# Recognition of a tryptophan-bearing loop by an antibody Fv

A tryptophan, set in a loop between a valine and a glycine, was the most distinctive residue of the site studied here. The target was a bacteriophage protein, and the binder was an antibody Fv. Binding was never measured, and every structure and outcome described here was computed.

Target sequence: MEFQQIGQMSLKNSGGFVARIQFSYIDANGEKYLSKQGDDITLGVTKTIDPGDLGVPDGAMVYMHVFVVWGRDNEAHQVFAYNKGNKTIANYMISGTTLNNDLGLIDVTQ

Starting design: VH: EVQLVQSGAEVKKPGSSVKVSCKASGGYSTYGDVSWVRQAPGQGLEWMGGIDLLFGETNYAQKFQGRVTITADESTSTAYMELSSLRSEDTAVYYCAREDYAAEPLEQSWGQGTLVTVSS VL: NFMLTQPHSVSESPGKTVTISCTRSSGSIRSYSVYWYQQRPGSAPTTVIYRNDERPSGVPDRFSGSIDSSSNSASLTISGLKTEDEADYYCQSVDDSLSFRVFGGGTKLTVL

Modelled complex:
């Protein structure tokens, strides 16, 4: 299965909580991991992060995991191939509340 | 520093209702949640439900669905929990807890507890 | 629904280290926040760990939290035990299919 390639992901927080970007990823051996967490993202703020800056190895399969302070984390279903330096960005939004939040892919941009 | 002050102890008859208040002294941001937790004598903690202060969304444990109502009044910085159709097993200390997402570092506070005794 | 299982009691000597486990019955411990609460006799609970391993203001660094995906559990570790640490300790997490929180059964810590 071929995955769309990206070099960055972004998250807009439209929810009533504090969020942090954290990547789920699968390494070359097929093992699953969670990356380091990004900084706090408060209501109305968007952050864009290179997965490599949070420890995701170049070439890993990666998907958005959102750390929700005091709540239920959320995780995207769509998997991307991470390529360091690629200009493509997968852009996400999270909305709702700590216990009932929705994470959605908005678009993929170059 | 925010302190949560709850209303005083109550003695209730079976079948009646109780409404416990939880006031944040010094006010509070709506960027946060309030939870209600109870503890029967000699027992552990039991989550009853909560309210998101920003959007007003409530969530209730299945055990209490239909008997509990949680509300908040921004203007008085007060949250309320009302439990109806009281039974003797509802005798417990009821606590409120609040998460303040505007605090740095992030902060959770607990109220002092409210004893509700249900006896015939 | 899921359960969080804690030992009923643990004990250890002053100055030593104790670890209290919290095992999740279904769903991955890694996917949901774990919170830890201390309740001294006759007192309201206080939060000692939020979001697996973070401490609120005023909680000493001898309190630490961790998760272990292989055993599907979280742990509260208290080093340099003091007699004032004698209390009940509860873990809490969220349900993976419903919008509610669940407490563990609680662990009584005795400092001998």
């Amino acid at each position: 299965m071929e995955f769309q390639q990206i070099g960055q992901m972004s998250l807009k927080n439209s929810g009533g909580f504090v969020a942090r970007i954290q990547f789920s990823y699968i390494d070359a051996n097929g093992e699953k991991y969670l990356s380091k967490q990004g900084d706090d993202i408060t209501l109305g703020v968007t952050k864009t992060i290179d997965p490599g800056d949070l420890g995701v190895p170049d070439g890993a399969m990666v998907y958005m995991h959102v750390f929700v302070v005091w709540g239920r984390d959320n995780e995207a279903h769509q998997v991307f191939a991470y390529n360091k330096g690629n200009k493509t960005i997968a852009n996400y939004m999270i909305s709702g509340t700590t216990l009932n939040n929705d994470l959605g892919l908005i678009d993929v941009t170059q | 520093e925010v302190q949560l002050v709850q209303s005083g102890a109550e003695v209730k008859k079976p079948g009646s209702s109780v409404k416990v208040s939880c006031k944040a002294s010094g006010g509070y941001s709506t960027y946060g949640d309030v939870s209600w937790v109870r503890q029967a004598p000699g027992q552990g903690l039991e989550w009853m439900g909560g309210i998101d202060l920003l959007f007003g969304e409530t969530n209730y444990a299945q055990k209490f669905q239909g008997r509990v109502t949680i509300t908040a009044d921004e203007s008085t910085s007060t949250a309320y929990m009302e439990l109806s159709s009281l039974r003797s097993e509802d005798t417990a200390v009821y606590y409120c807890a609040r998460e303040d997402y505007a605090a740095e570092p992030l902060e959770q506070s607990w109220g002092q507890g409210t004893l509700v005794t249900v006896s015939s | 629904n899921f359960m969080l299982t804690q030992p009923h009691s643990v004990s250890e000597s002053p100055g030593k280290t104790v670890t209290i486990s919290c095992t999740r019955s279904s769903g991955s411990i890694r996917s949901y926040s774990v919170y830890w609460y201390q309740q001294r006799p006759g007192s309201a609970p206080t939060t000692v760990i939020y979001r697996n391993d973070e401490r609120p203001s005023g909680v000493p660094d001898r309190f630490s939290g961790s998760i272990d995906s292989s055993s599907n559990s979280a742990s509260l570790t208290i080093s340099g035990l003091k007699t004032e640490d004698e209390a009940d300790y509860y873990c809490q997490s969220v349900d993976d299919s419903l919008s509610f929180r669940v407490f563990g059964g609680g662990t009584k810590l005795t400092v001998l």

Binder residues are marked HC (heavy chain) or LC (light chain), and unmarked residues belong to the target. Numbering runs sequentially along each chain and follows no antibody scheme.

In the starting model the tryptophan, W70, lay among HC E99, HC Y101, HC Q108, LC Y35 and LC R101. HC Y31 covered the target loop around F17, CDR-H2 and CDR-L3 met the loop from T97 to N100, and LC E54 paired with R20.

## 1. HC E99V and LC E54D

After HC E99V and LC E54D, the binder was predicted to bind far more tightly than the starting design. In CDR-H3, the valine gave up the glutamate's hydrogen bond to W70 but stayed against the ring. In CDR-L2, the shorter aspartate kept the salt bridge to R20. A nonpolar neighbour for W70 may have avoided the cost of burying a charge, although neither edit was tested alone. The pair was carried forward into the baseline, the best design so far.

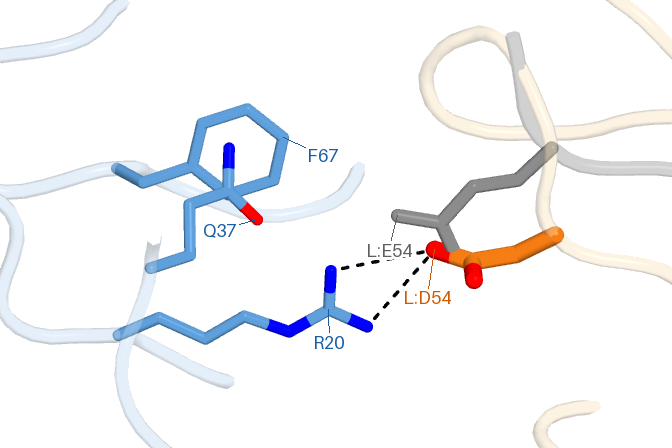
LC E54D is shown with the old side chain in gray, the new one in orange, and target residues R20, Q37 and F67 in blue. Dashes in these pictures mark polar contacts in a single prediction; the description keeps to bonds found in a majority of the models.

## 2. LC Y32N

For LC Y32N, the direction of predicted binding was upward. The CDR-L1 tyrosine had no consistent partner in the baseline, whereas the asparagine hydrogen-bonded to the backbone of D73. Elsewhere, HC Y101 traded packing against W70 for a bond to the V69 backbone, and HC F55 left G15 and G16. A compact amide probably suited the main chain here better than a large ring. The edit joined the baseline.

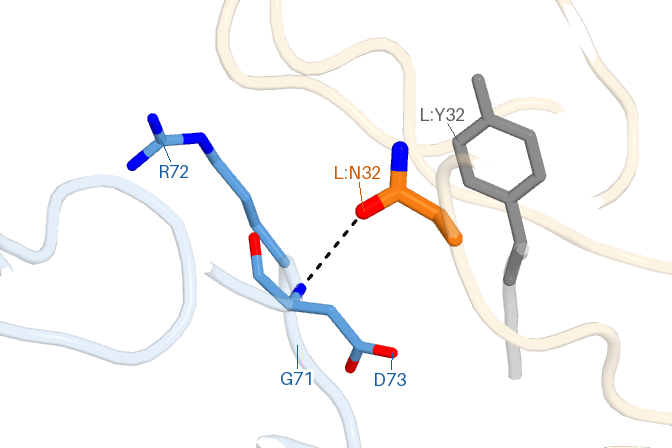
LC Y32N is shown beside target residues G71, R72 and D73.

## 3. LC V94T

Against the target, LC V94T made for a worse binder in the model. The CDR-L3 valine had nestled against G71, R72 and L99, which the threonine only grazed. Since these side chains are similar in shape, the likely cause was a hydroxyl taking the place of a methyl group in a nonpolar contact. Valine was retained.

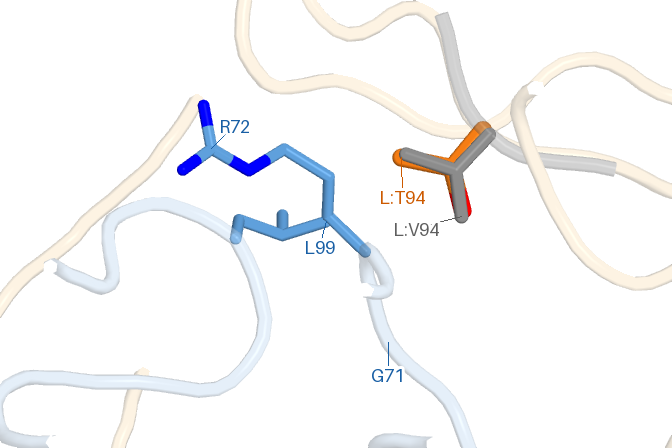
LC V94T is shown with target residues G71, R72 and L99.

## 4. HC F55K and LC S99Y

In the variant with HC F55K and LC S99Y, predicted recognition was far poorer than in the baseline. The CDR-H2 lysine lay against G96 and T97, as the phenylalanine had. The CDR-L3 tyrosine exchanged the serine's hydrogen bond to N100 for contact with R72, and HC N59 also lost its bond to N100. The new charge, the tyrosine's bulk or both could have been responsible. Neither edit was kept.

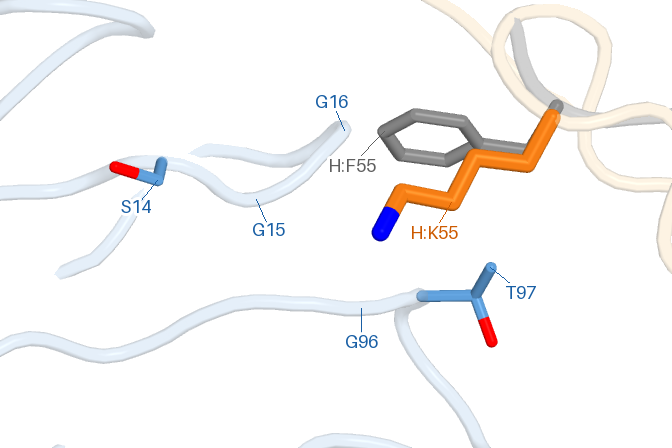
HC F55K is shown near target residues G15, G16, G96 and T97.

## 5. HC Y31F

After HC Y31F, the binder was expected to bind more loosely. The CDR-H1 ring still rested on G16, F17 and L43, but it no longer touched T42, and the hydrogen bonds to the backbone of F17 and L43 disappeared. The hydroxyl had apparently anchored the ring to the target's main chain, and new contacts elsewhere did not compensate. The baseline kept its tyrosine.

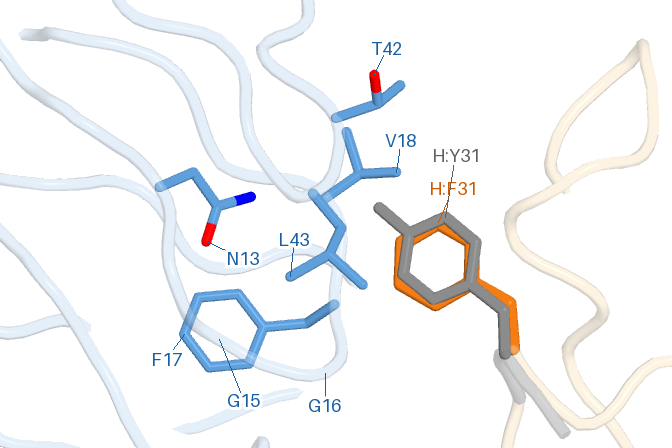
HC Y31F is shown among target residues G16, F17, T42 and L43.

## 6. LC F100S

With LC F100S, computed binding moved upward. Old and new residues alike only brushed L99, so direct contact did not explain the gain. Nearby, LC D96 formed a salt bridge with R72 and LC N32 settled against the same arginine, while LC T47 and LC R51 lost touch with W70 and Q37, respectively. Removing a bulky ring may have let CDR-L3 sit more comfortably. The edit was carried forward.

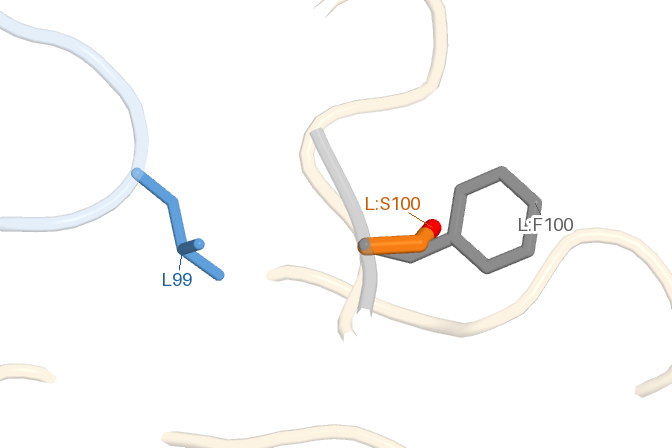
LC F100S is shown with target residue L99.

## 7. HC Q108H and LC D96S

Together, HC Q108H and LC D96S made for a worse predicted binder. The histidine stayed against W70, and the serine touched R72 without the aspartate's salt bridge. HC L106 lost contact with V18 and V69, as did LC N32 with R72. The stiffer histidine may have disturbed CDR-H3 packing, but this trial alone could not separate the edits. Both were set aside.

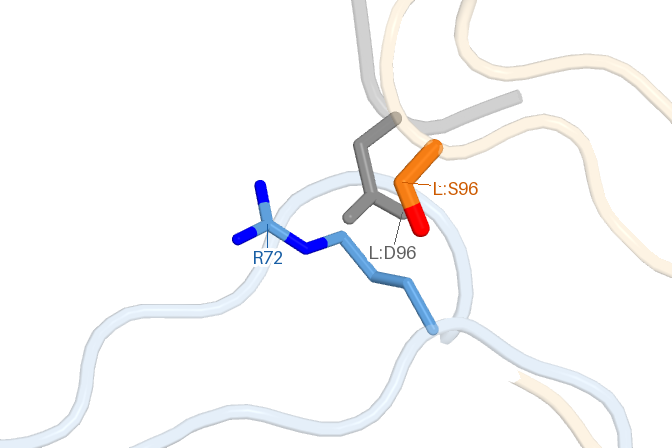
LC D96S is shown beside target residue R72.

## 8. LC R101Y

In the LC R101Y variant, modelled recognition was about equal to that of the baseline. The tyrosine preserved the arginine's hydrogen bond to the W70 backbone and its contact with L99. A bond to T98 was lost, but the ring lay against W70, and LC Y37 gained a bond to that tryptophan. These changes seem to have balanced, and the arginine stayed.

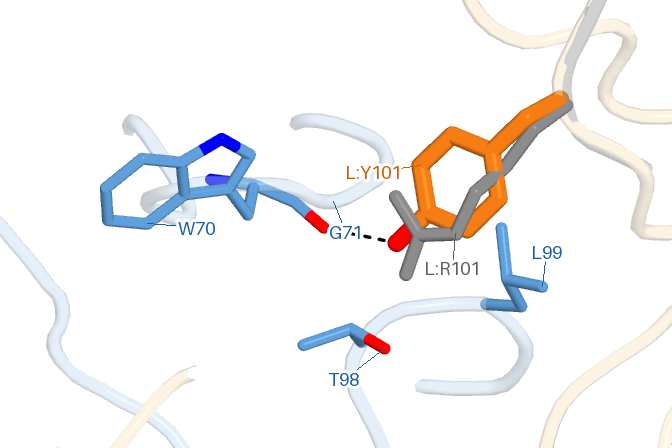
LC R101Y is shown with target residues W70, G71, T98 and L99.

## 9. LC V94I and LC R101Y

After LC V94I and LC R101Y, the binder was predicted to bind much as before. Like valine, isoleucine reached G71, R72 and L99, and the tyrosine repeated its contacts from the preceding trial. Because LC R101Y alone had made little difference, LC position 94 appeared to accept a slightly larger aliphatic group without profiting from it. The baseline was unchanged.

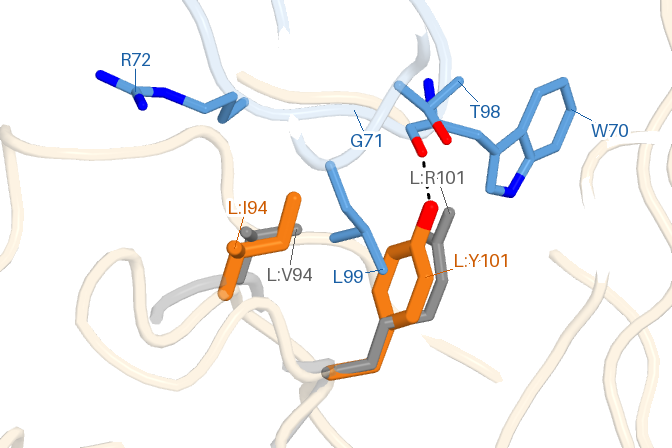
LC V94I and LC R101Y are shown with target residues W70, G71, R72, T98 and L99.

## 10. LC Y35W

For LC Y35W, the direction of predicted binding was downward. The CDR-L1 tyrosine had both pressed against W70 and hydrogen-bonded to its backbone. The new tryptophan kept only the packing, presumably because its ring nitrogen could not stand in for the hydroxyl. Added contact between LC R101 and W70 did not offset the loss, and the edit was dropped.

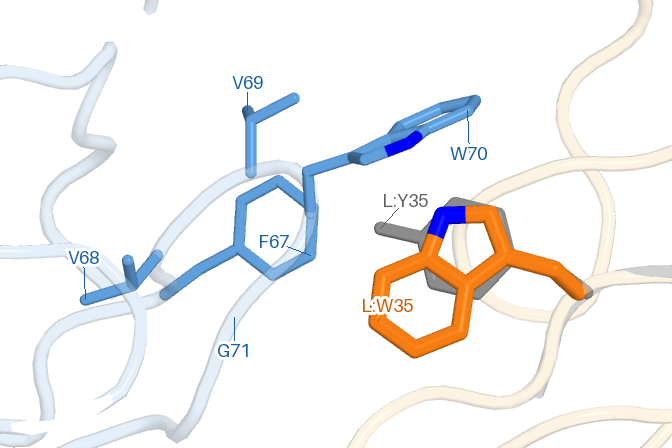
LC Y35W is shown alongside target residues F67 to G71.

## 11. LC D96S

On its own, LC D96S made for an essentially unchanged binder in the model. The serine stayed against R72, although the salt bridge vanished and LC N32 lost contact with that arginine. The decline in trial 7 therefore probably arose from HC Q108H, either alone or through the combination. The aspartate remained in the baseline.

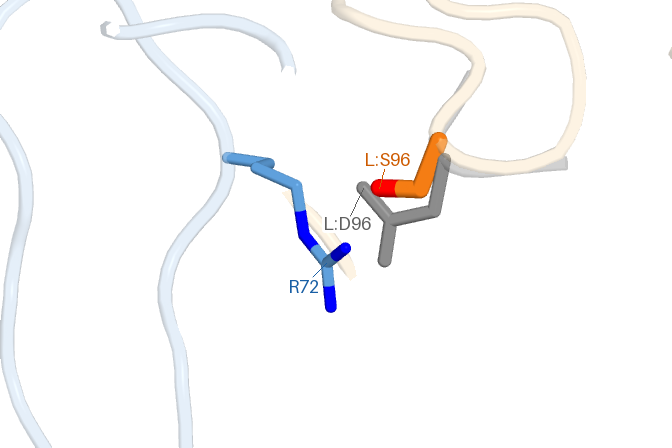
LC D96S is shown with target residue R72.

## 12. LC D96A

In the LC D96A variant, predicted recognition roughly matched the baseline. Alanine also touched R72, with neither a charge nor a hydroxyl to offer. The aspartate's salt bridge thus seemed to contribute little, as often happens when an ion pair must compete with water. The edit was not adopted.

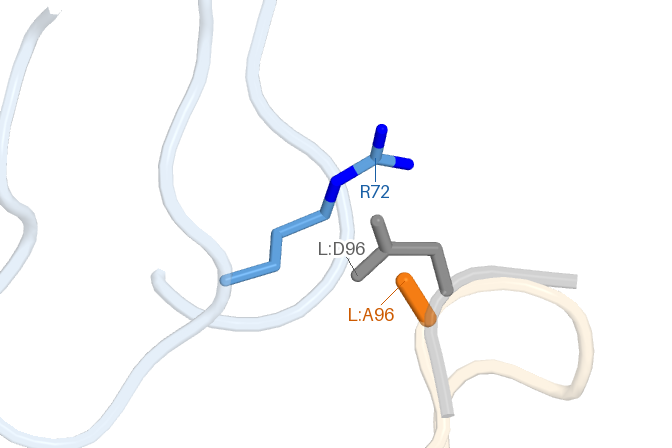
LC D96A is shown next to target residue R72.

## 13. HC Y101F

After HC Y101F, the binder was expected to bind about as well as before. The CDR-H3 ring remained on F17, V18 and T98. It lost its hydrogen bond to the V69 backbone and its contact with W70, but gained packing against G16 and V69. In contrast to HC Y31, the ring alone appeared sufficient here. The baseline stood.

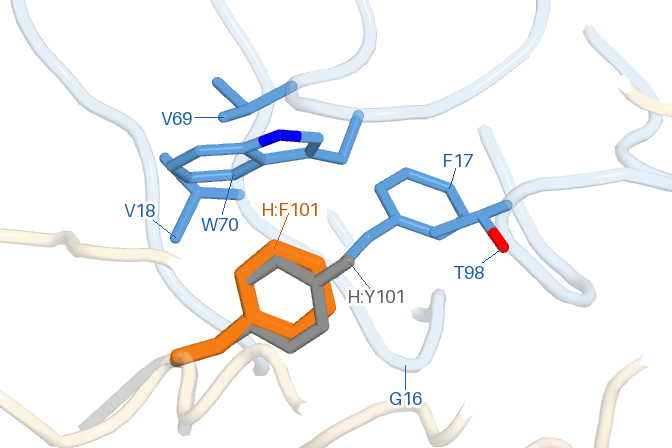
HC Y101F is shown among target residues G16, F17, V18, V69, W70 and T98.

## 14. LC S99K

With LC S99K, computed binding showed no clear movement. The lysine lay against N100 without the serine's hydrogen bond, and HC N59 lost its own bond to N100. The same bonds had disappeared in trial 4, so their loss was unlikely to explain that steep decline, leaving HC F55K, the tyrosine or their combination as suspects. Serine was retained.

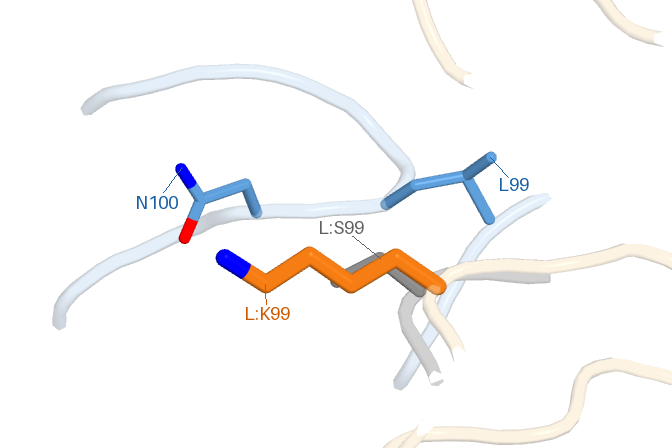
LC S99K is shown beside target residues L99 and N100.

## 15. LC V94D

Against the target, LC V94D made for a far worse predicted binder. The aspartate touched L99 but no longer G71 or R72, and LC N32 lost its contact with R72 and its bond to the D73 backbone. A carboxylate is costly to strip of water, which probably outweighed any attraction to R72. Taken with the threonine and isoleucine variants, this suggested a position that needed a nonpolar side chain. The edit was discarded.

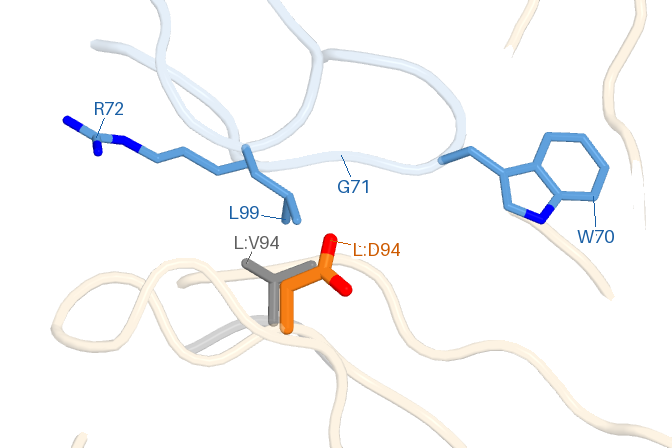
LC V94D is shown with target residues W70, G71, R72 and L99.

## 16. HC L106I

In the HC L106I variant, modelled recognition was about level with the baseline. The CDR-H3 isoleucine kept the leucine's contacts with V18 and V69 and also reached W70. Either isomer apparently covered this nonpolar patch adequately, and the leucine stayed.

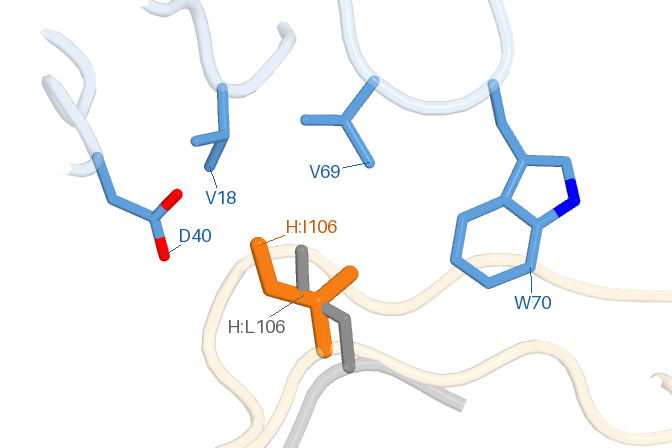
HC L106I is shown near target residues V18, D40, V69 and W70.

## The best design and the preferences of the site

The best design was the baseline established in trial 6, carrying HC E99V, LC Y32N, LC E54D and LC F100S. It was predicted to bind far better than the starting design, and its interface was modelled with confidence.

Final design: VH: EVQLVQSGAEVKKPGSSVKVSCKASGGYSTYGDVSWVRQAPGQGLEWMGGIDLLFGETNYAQKFQGRVTITADESTSTAYMELSSLRSEDTAVYYCARVDYAAEPLEQSWGQGTLVTVSS VL: NFMLTQPHSVSESPGKTVTISCTRSSGSIRSNSVYWYQQRPGSAPTTVIYRNDDRPSGVPDRFSGSIDSSSNSASLTISGLKTEDEADYYCQSVDDSLSSRVFGGGTKLTVL

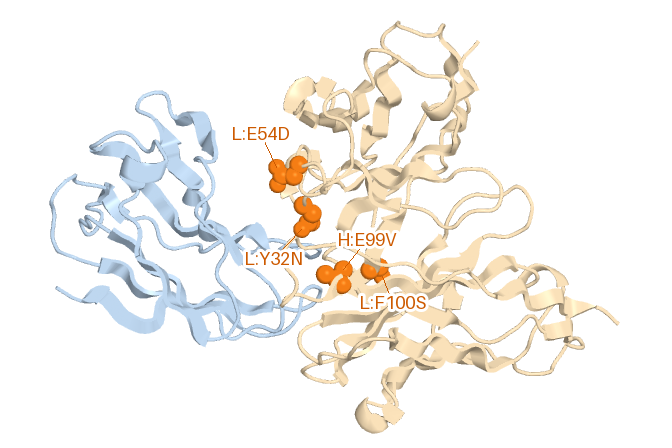
The whole final complex is shown with the target in pale blue, the binder in pale orange, and the side chains that differ from the start as orange spheres.

The predictions favored nonpolar packing on the W70 loop and its neighbours. That meant valine or isoleucine at LC 94, leucine or isoleucine at HC 106, and an aromatic ring at HC 101. Valine at HC 99 against W70 and aspartate at LC 54 opposite R20 were favored as a pair. At LC 100, serine was preferred to phenylalanine, probably for an indirect reason.

They also favored polar groups that reached the target's backbone: tyrosine at HC 31 for F17 and L43, asparagine at LC 32 for D73, and tyrosine at LC 35 for W70. Either arginine or tyrosine served at LC 101. By comparison, the LC D96 salt bridge, the LC S99 hydrogen bond and the HC Y101 hydroxyl were each dispensable.

The changes to avoid, according to the predictions, were a polar or especially an acidic residue at LC 94, phenylalanine at HC 31, tryptophan at LC 35, the pairing of HC F55K with LC S99Y, and probably histidine at HC 108.